The target is a HEPN domain-containing protein from Chloroflexota.

Target sequence: MSRFIPAAERIRRAHKLILKARDLPVPAEFGKYNLTYIAEVKDLLQQARDLVKFIPYTPTATDEMKAEVKQIFEDADLANQELLH

Starting antibody Fv, numbered sequentially along each chain: VH: DVQLQESGPSLVKPSQTLSLTCSVTGDLVGNKRWSWIRKFPGNRLEYMGFVGYNGNAHYNPSLKSRISITRDTSKNQYYLDLNSVTTEDTATYYCANYNFDYWGQGTLVTVSA VL: DIVLTQSPATLSVTPGNSVSLSCRASQSIVFFLHWYQQKSHESPRLLIKYAEERLSGIPSRFSGSGSGTDFTLSINSVETEDFGMYFCQQTRTTTSTFGGGTKLEIK

Modelled complex:
Amino acid sequence: MSRFIPAAERIRRAHKLILKARDLPVPAEFGKYNLTYIAEVKDLLQQARDLVKFIPYTPTATDEMKAEVKQIFEDADLANQELLH
Amino acid sequence: DVQLQESGPSLVKPSQTLSLTCSVTGDLVGNKRWSWIRKFPGNRLEYMGFVGYNGNAHYNPSLKSRISITRDTSKNQYYLDLNSVTTEDTATYYCANYNFDYWGQGTLVTVSA
Amino acid sequence: DIVLTQSPATLSVTPGNSVSLSCRASQSIVFFLHWYQQKSHESPRLLIKYAEERLSGIPSRFSGSGSGTDFTLSINSVETEDFGMYFCQQTRTTTSTFGGGTKLEIK
């Protein structure tokens, strides 16, 4: 199996990680201020960023790929803001 | 299991405000994003907007001057207010979660003099 | 706004035959395309998300394909329970949009 996942699949997985973060159950104890919940949200969002962060800097990066990565970063930032703030 | 239920008037007069409630069970309203969608006669669907975690909302620009989507986490409900309705706002109104995998049953609202 | 054009508007089919429904976007939506079934007097039912991912509980005769601007929902061996409306939806942008629908009816 390739450890270097193709760019299209990395983009797909990154979006799914952001969706997974948004679907995490908010704990009864402390709600969105629960430290384990905060860590899990931030970890999923960072995994999403990490999957795609180098795509724009590859020799074969297209404008479409760069736009897709930009959207993933925007979605991750929005999820962080809406879930944790 | 998440369930959504619309409630509100079935008849609204032109120029009034259409106000609907979505009651949510099986999840907390404050934890996720929640949407309103409507279906016109003739089977055209329109996304109206959502309310998010901190009460922040996003609205379809075509409705932005007339629409408000709000929530009440203590009642586990969220709401649609559509101002200055006309007969063109006659539709079946649905609440749904942001991922659209849970929908209410829909409520028909007729706008008529 | 991103416009989704569904074709054909009506598709008449004898049960047991296979059909394909088309959804075309006015600009690339990558894979942010979802398919719904809506039967009379029911709420929309999500069938396929992200162009090709069938939801749990959806029969395997339903499949989705495509990327960019051209997307297809395929139904192999249509059953009588499949008749109704089918909608596509894009979520590439924050303001989501829906296609105009395809009515699947018995021939």

Every structure and binding effect here is a computational prediction, not a measurement.

Consider a first mutant, VH Asn31 to Leu with VL Phe32 to Leu. The asparagine rests against target Val26, and the phenylalanine against target His15. Predicted binding is far worse than for the starting design, which remains the incumbent, or best design so far. The mutant cannot be placed reliably on the target, and either substitution could be responsible.

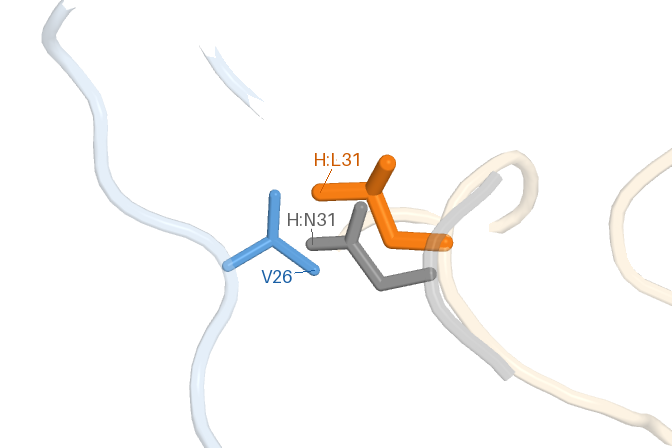
VH Asn31 to Leu beside target Val26, with the old side chain in gray, the new one in orange and the target in blue. These views use one predicted model apiece and draw its polar contacts as dashes; the text goes by what most predictions agree on, which may be fewer bonds.

VL Phe32 to Asn, evaluated alone, swaps the ring against target His15 for a small amide. This binder is predicted to bind far more weakly than the incumbent. No trustworthy binding mode emerges, suggesting that the broad aromatic face gives support an amide cannot.

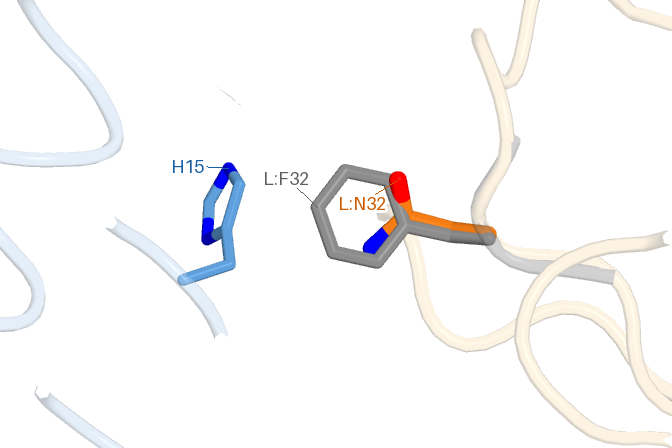
VL Phe32 to Asn, laid onto the earlier design's pose, with target His15.

VL Glu53 to Trp replaces a residue that lies against target Arg12 and forms salt bridges with it and target Lys16. Computed against the incumbent, the outcome is negative for binding. The new arrangement is uncertain, but a bulky, neutral indole is probably a poor substitute for a carboxylate beside these positive charges.

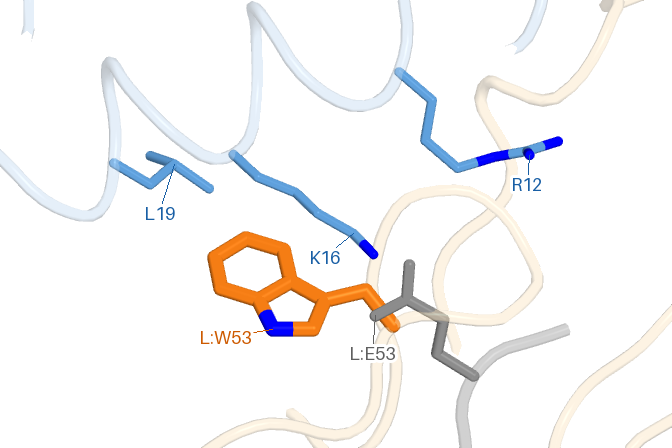
VL Glu53 to Trp, with target Arg12, Lys16 and Leu19.

Now take VH Arg33 to Leu with VH Phe50 to Tyr. The arginine touches target Arg22 despite their like charges, while the phenylalanine has no consistent target partner. The pair is expected to worsen binding. With the docking unresolved, we cannot tell whether removing the apparent repulsion or adding a hydroxyl causes the drop.

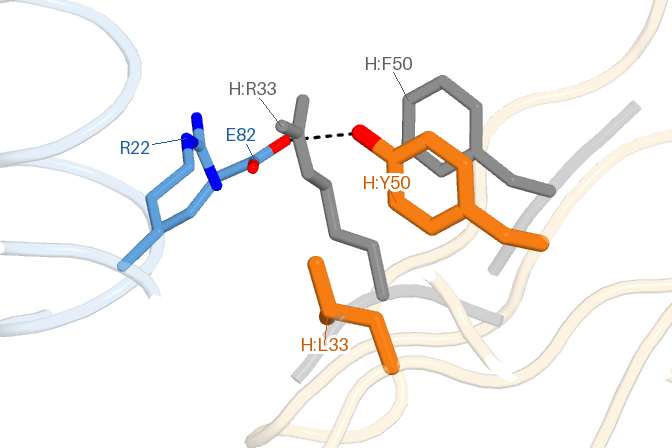
VH Arg33 to Leu and VH Phe50 to Tyr, with target Arg22 and Glu82.

The next mutant evaluated, VL Phe32 to Ser, puts a small hydroxyl side chain where the ring meets target His15. It is predicted to bind much more weakly than the incumbent. Its position on the target is poorly defined, and serine, like asparagine, probably leaves too little surface for packing.

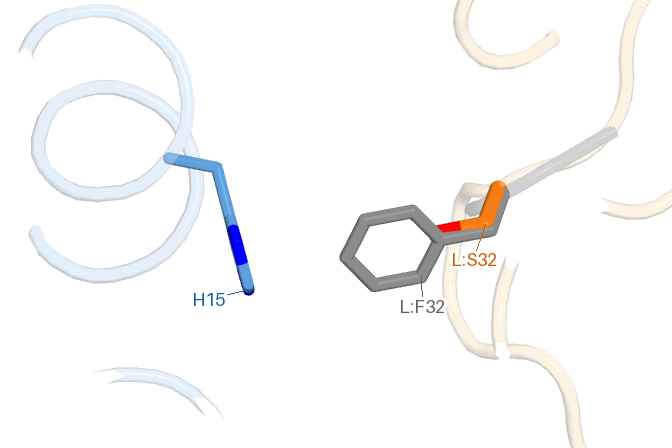
VL Phe32 to Ser, overlaid on the earlier design's pose, with target His15.

VL Phe32 to Gln comes paired with VL Arg92 to Ser. The ring contacts target His15, while the arginine only grazes target Glu68 and Gln71. The computed outcome is strongly negative for binding, and no dependable complex results. The effects cannot be separated, though the single substitutions suggest that losing the ring would be enough.

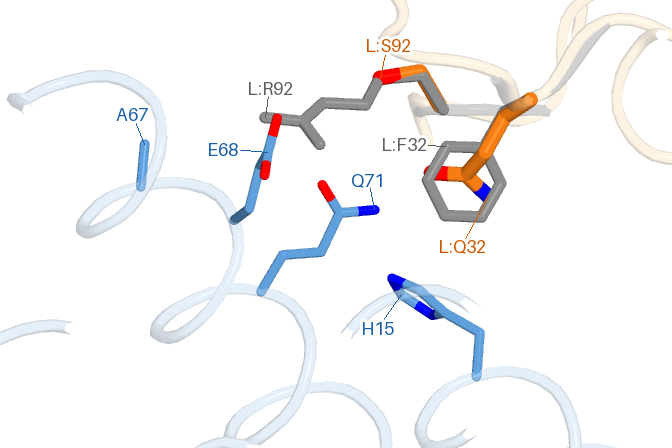
VL Phe32 to Gln and VL Arg92 to Ser, laid onto the earlier design's pose, with target His15, Ala67, Glu68 and Gln71.

Consider VH Tyr53 to Gln, in CDR-H2. The tyrosine hydrogen-bonds to the backbone of target Arg22 and leans on target Glu82 and Leu83. The substitution improves predicted binding, and this mutant becomes the incumbent.

The glutamine only brushes target Arg22 and Leu83. VH Lys32 and VH Asn99 also lose their hydrogen bonds to target Asp23, and VL Glu53 stops packing against target Arg12. These losses do not explain the gain, although a slimmer side chain may let the antibody settle differently.

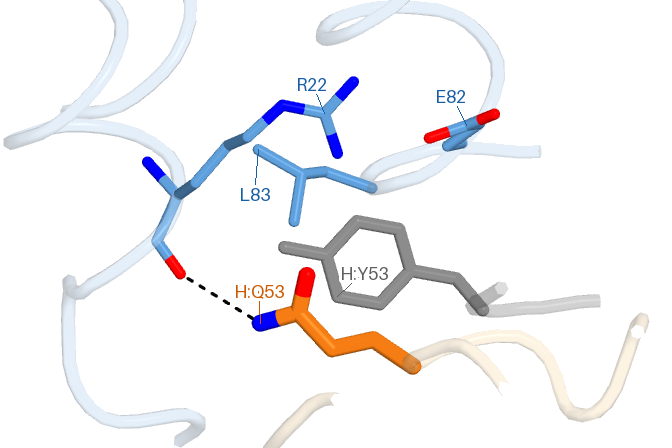
VH Tyr53 to Gln, with target Arg22, Glu82 and Leu83.

VL Arg92 to Leu is evaluated on this new background, where the CDR-L3 arginine forms a salt bridge with target Glu68 and lies along target Gln71. Modelled binding is weaker than the incumbent's. Leucine makes only glancing contact with target His15 and Gln71, so arginine's charge and reach both seem useful.

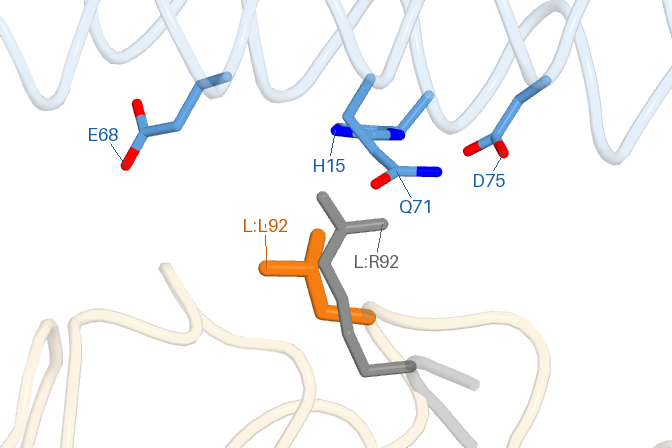
VL Arg92 to Leu, with target His15, Glu68, Gln71 and Asp75.

VL Phe32 to Asn with VL Glu52 to Tyr changes both the ring against target His15 and an acid paired with target Arg12. Against the incumbent, the computed effect on binding is sharply negative. No clear binding geometry is found. The asparagine was already very costly alone, so this says little about the tyrosine.

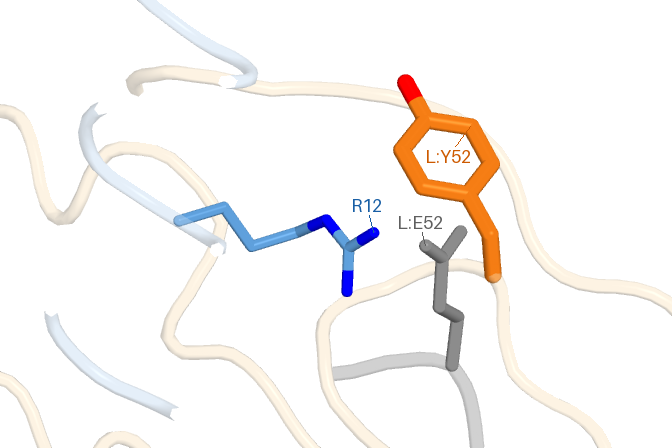
VL Glu52 to Tyr, with target Arg12.

Take VH Trp34 to Arg, at a CDR-H1 position with no lasting contact with the target. It is expected to improve binding, and it joins VH Gln53 in the incumbent. The new arginine does not engage the target either, but neighboring VH Arg33 stops pressing against target Arg22. Any benefit is probably indirect, perhaps a loop adjustment that eases this meeting of like charges.

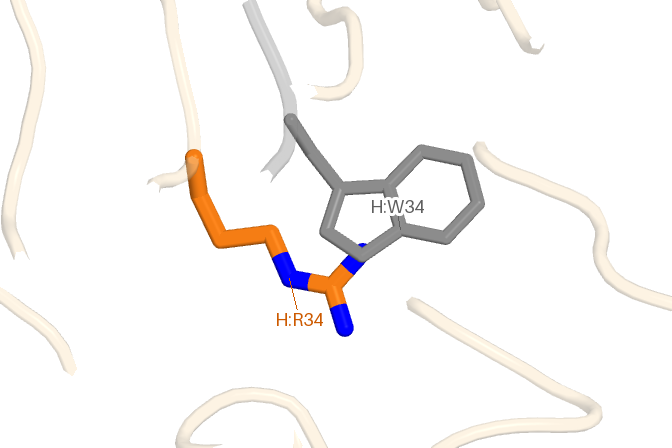
VH Trp34 to Arg, with no target residue close enough to draw.

Evaluated next are VH Asn54 to Asp and VL Thr95 to Asn together. The VH asparagine sits against target Glu82, while the threonine has no regular target contact. This binder is predicted to bind more strongly than the incumbent, and both substitutions are carried forward.

VH Asp54 stays against target Glu82 and adds a hydrogen bond to target Gln81, whereas VL Asn95 finds no steady partner. Elsewhere, VH Gln53 now meets target Glu82, and VL Arg92 gains a salt bridge to target Asp75. These contacts plausibly account for the gain, but neither substitution can take sole credit.

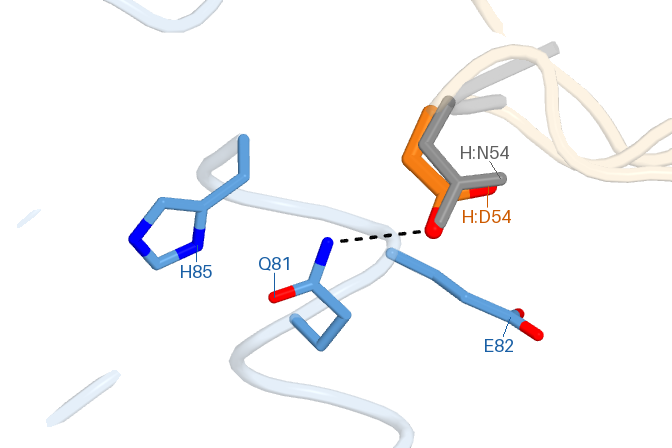
VH Asn54 to Asp, with target Gln81, Glu82 and His85.

VH Asp54 to Asn is combined with VH His58 to Tyr. The aspartate contacts target Gln81 and Glu82, and the histidine just skims that same glutamate. The computed outcome is negative for binding. Asparagine keeps the packing and makes a backbone-to-backbone hydrogen bond with target Glu82, but the bond to target Gln81 disappears. The tyrosine has no stable target contact, and VH Gln53 shifts from target Glu82 to Leu83. This fits a preference for aspartate without isolating it.

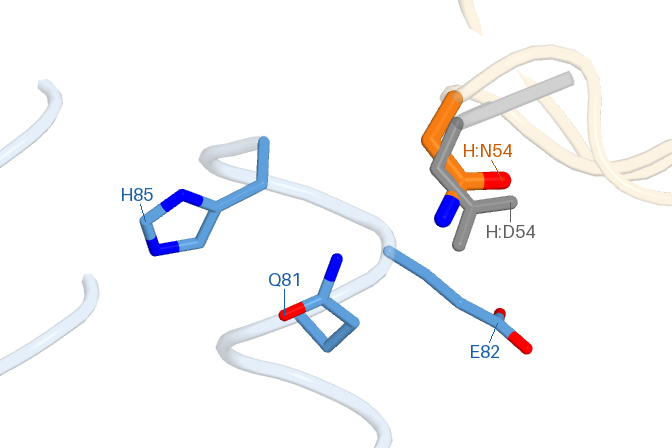
VH Asp54 to Asn, with target Gln81, Glu82 and His85.

Consider VH Asn31 to Ala, which shortens the side chain resting on Val26 in a target loop. It worsens predicted binding. Alanine scarcely reaches the valine, and VH Gln53 again trades target Glu82 for Leu83. A methyl group is probably too small to maintain the fit.

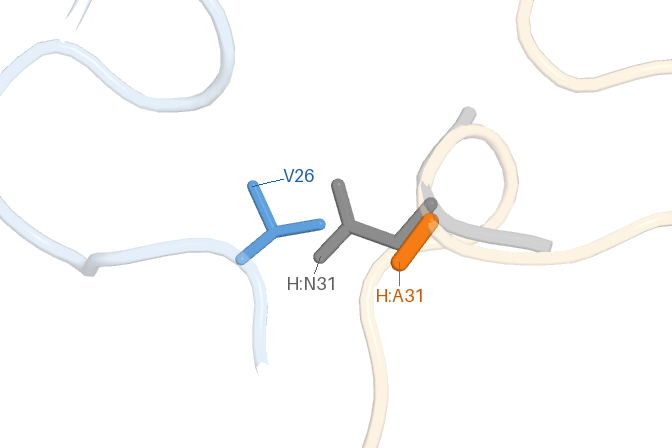
VH Asn31 to Ala, with target Val26.

VH Asp101 to Ala removes a CDR-H3 charge that has no persistent partner on the target. On evaluation, this binder is predicted to bind about as strongly as the incumbent, which stays in place. Alanine is similarly uninvolved, suggesting that this charge matters little to the interface.

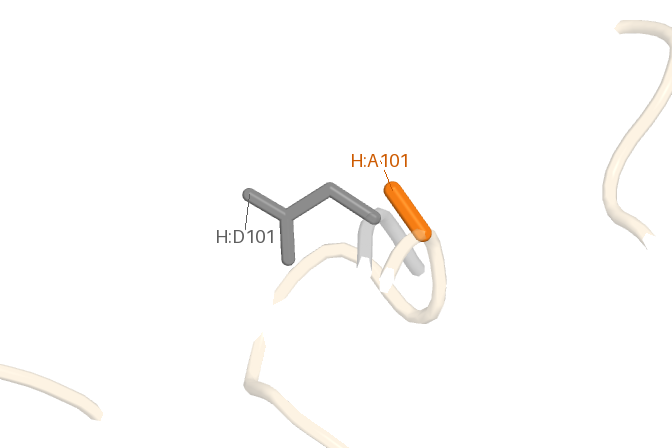
VH Asp101 to Ala, with no target residue near enough to show.

VL Thr91 to Val exchanges a hydroxyl for a methyl at a CDR-L3 position with no sustained target contact. Computed against the incumbent, the result is negative for binding. Valine gains no contact, while adjacent VL Arg92 loses its hold on target Gln71 and Asp75, and VH Asp54 loses its bond to target Gln81. The threonine may help set the loop's shape.

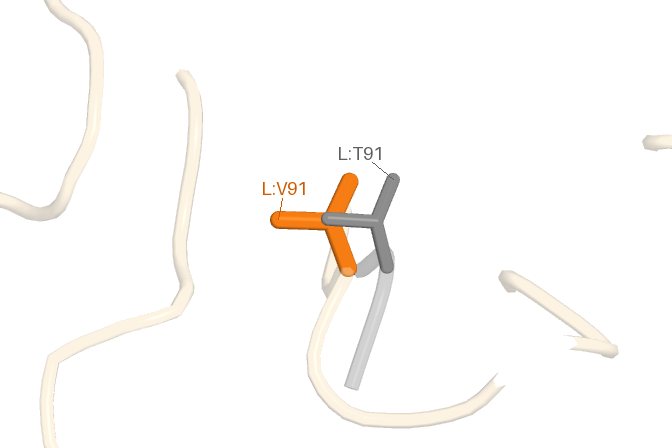
VL Thr91 to Val, with no target residue within drawing range.

Now take VL Glu52 to Asp, which shortens the CDR-L2 acid that forms a salt bridge with target Arg12. It leaves predicted binding about the same, and the incumbent keeps its glutamate. Aspartate no longer holds a target contact, so this particular bridge appears dispensable.

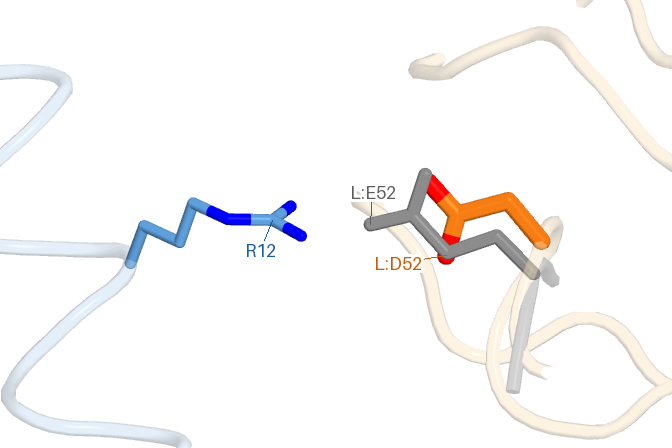
VL Glu52 to Asp, with target Arg12.

The best design overall carries VH Trp34 to Arg, VH Tyr53 to Gln, VH Asn54 to Asp and VL Thr95 to Asn. Its interface is modelled with confidence, and its predicted binding is far better than the starting design's.

Final sequence: VH: DVQLQESGPSLVKPSQTLSLTCSVTGDLVGNKRRSWIRKFPGNRLEYMGFVGQDGNAHYNPSLKSRISITRDTSKNQYYLDLNSVTTEDTATYYCANYNFDYWGQGTLVTVSA VL: DIVLTQSPATLSVTPGNSVSLSCRASQSIVFFLHWYQQKSHESPRLLIKYAEERLSGIPSRFSGSGSGTDFTLSINSVETEDFGMYFCQQTRTTNSTFGGGTKLEIK

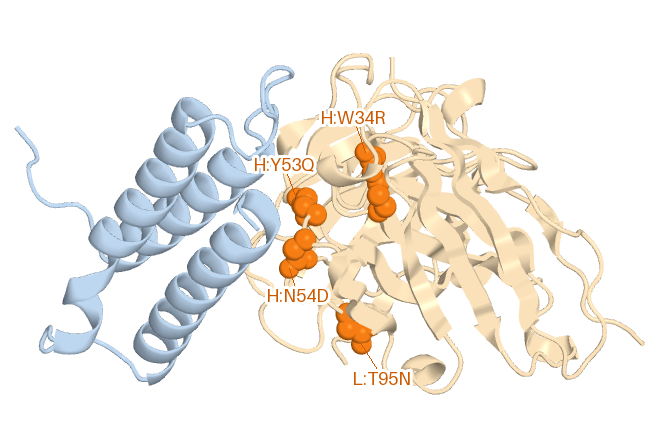
The whole final complex, with the target in pale blue, the binder in pale orange and side chains that differ from the start as orange spheres.

Against this target, the predictions favor an aromatic patch flanked by complementary charges. VL Phe31, Phe32 and Tyr50 together cover the helical surface around target His15 and Leu19. VL Glu53 supplies an acid for target Lys16, and VL Arg92 a long, positive side chain for target Glu68 and Asp75. VL position 52 accepts either acid.

In VH, they favor Asn31 over alanine against target Val26, and Gln53 over tyrosine near target Glu82. VH Arg33 ends up in a salt bridge with that glutamate, and VH Asp54 hydrogen-bonds to target Gln81, though neither position was changed alone. Residues without direct contacts matter too, with VH Arg34 preferred to tryptophan and VL Thr91 to valine.

The predictions argue against trading the charges at VL Glu53 or Arg92 for hydrophobic side chains. Above all, they argue against giving up the ring at VL Phe32, since every mutant lacking it fares far worse.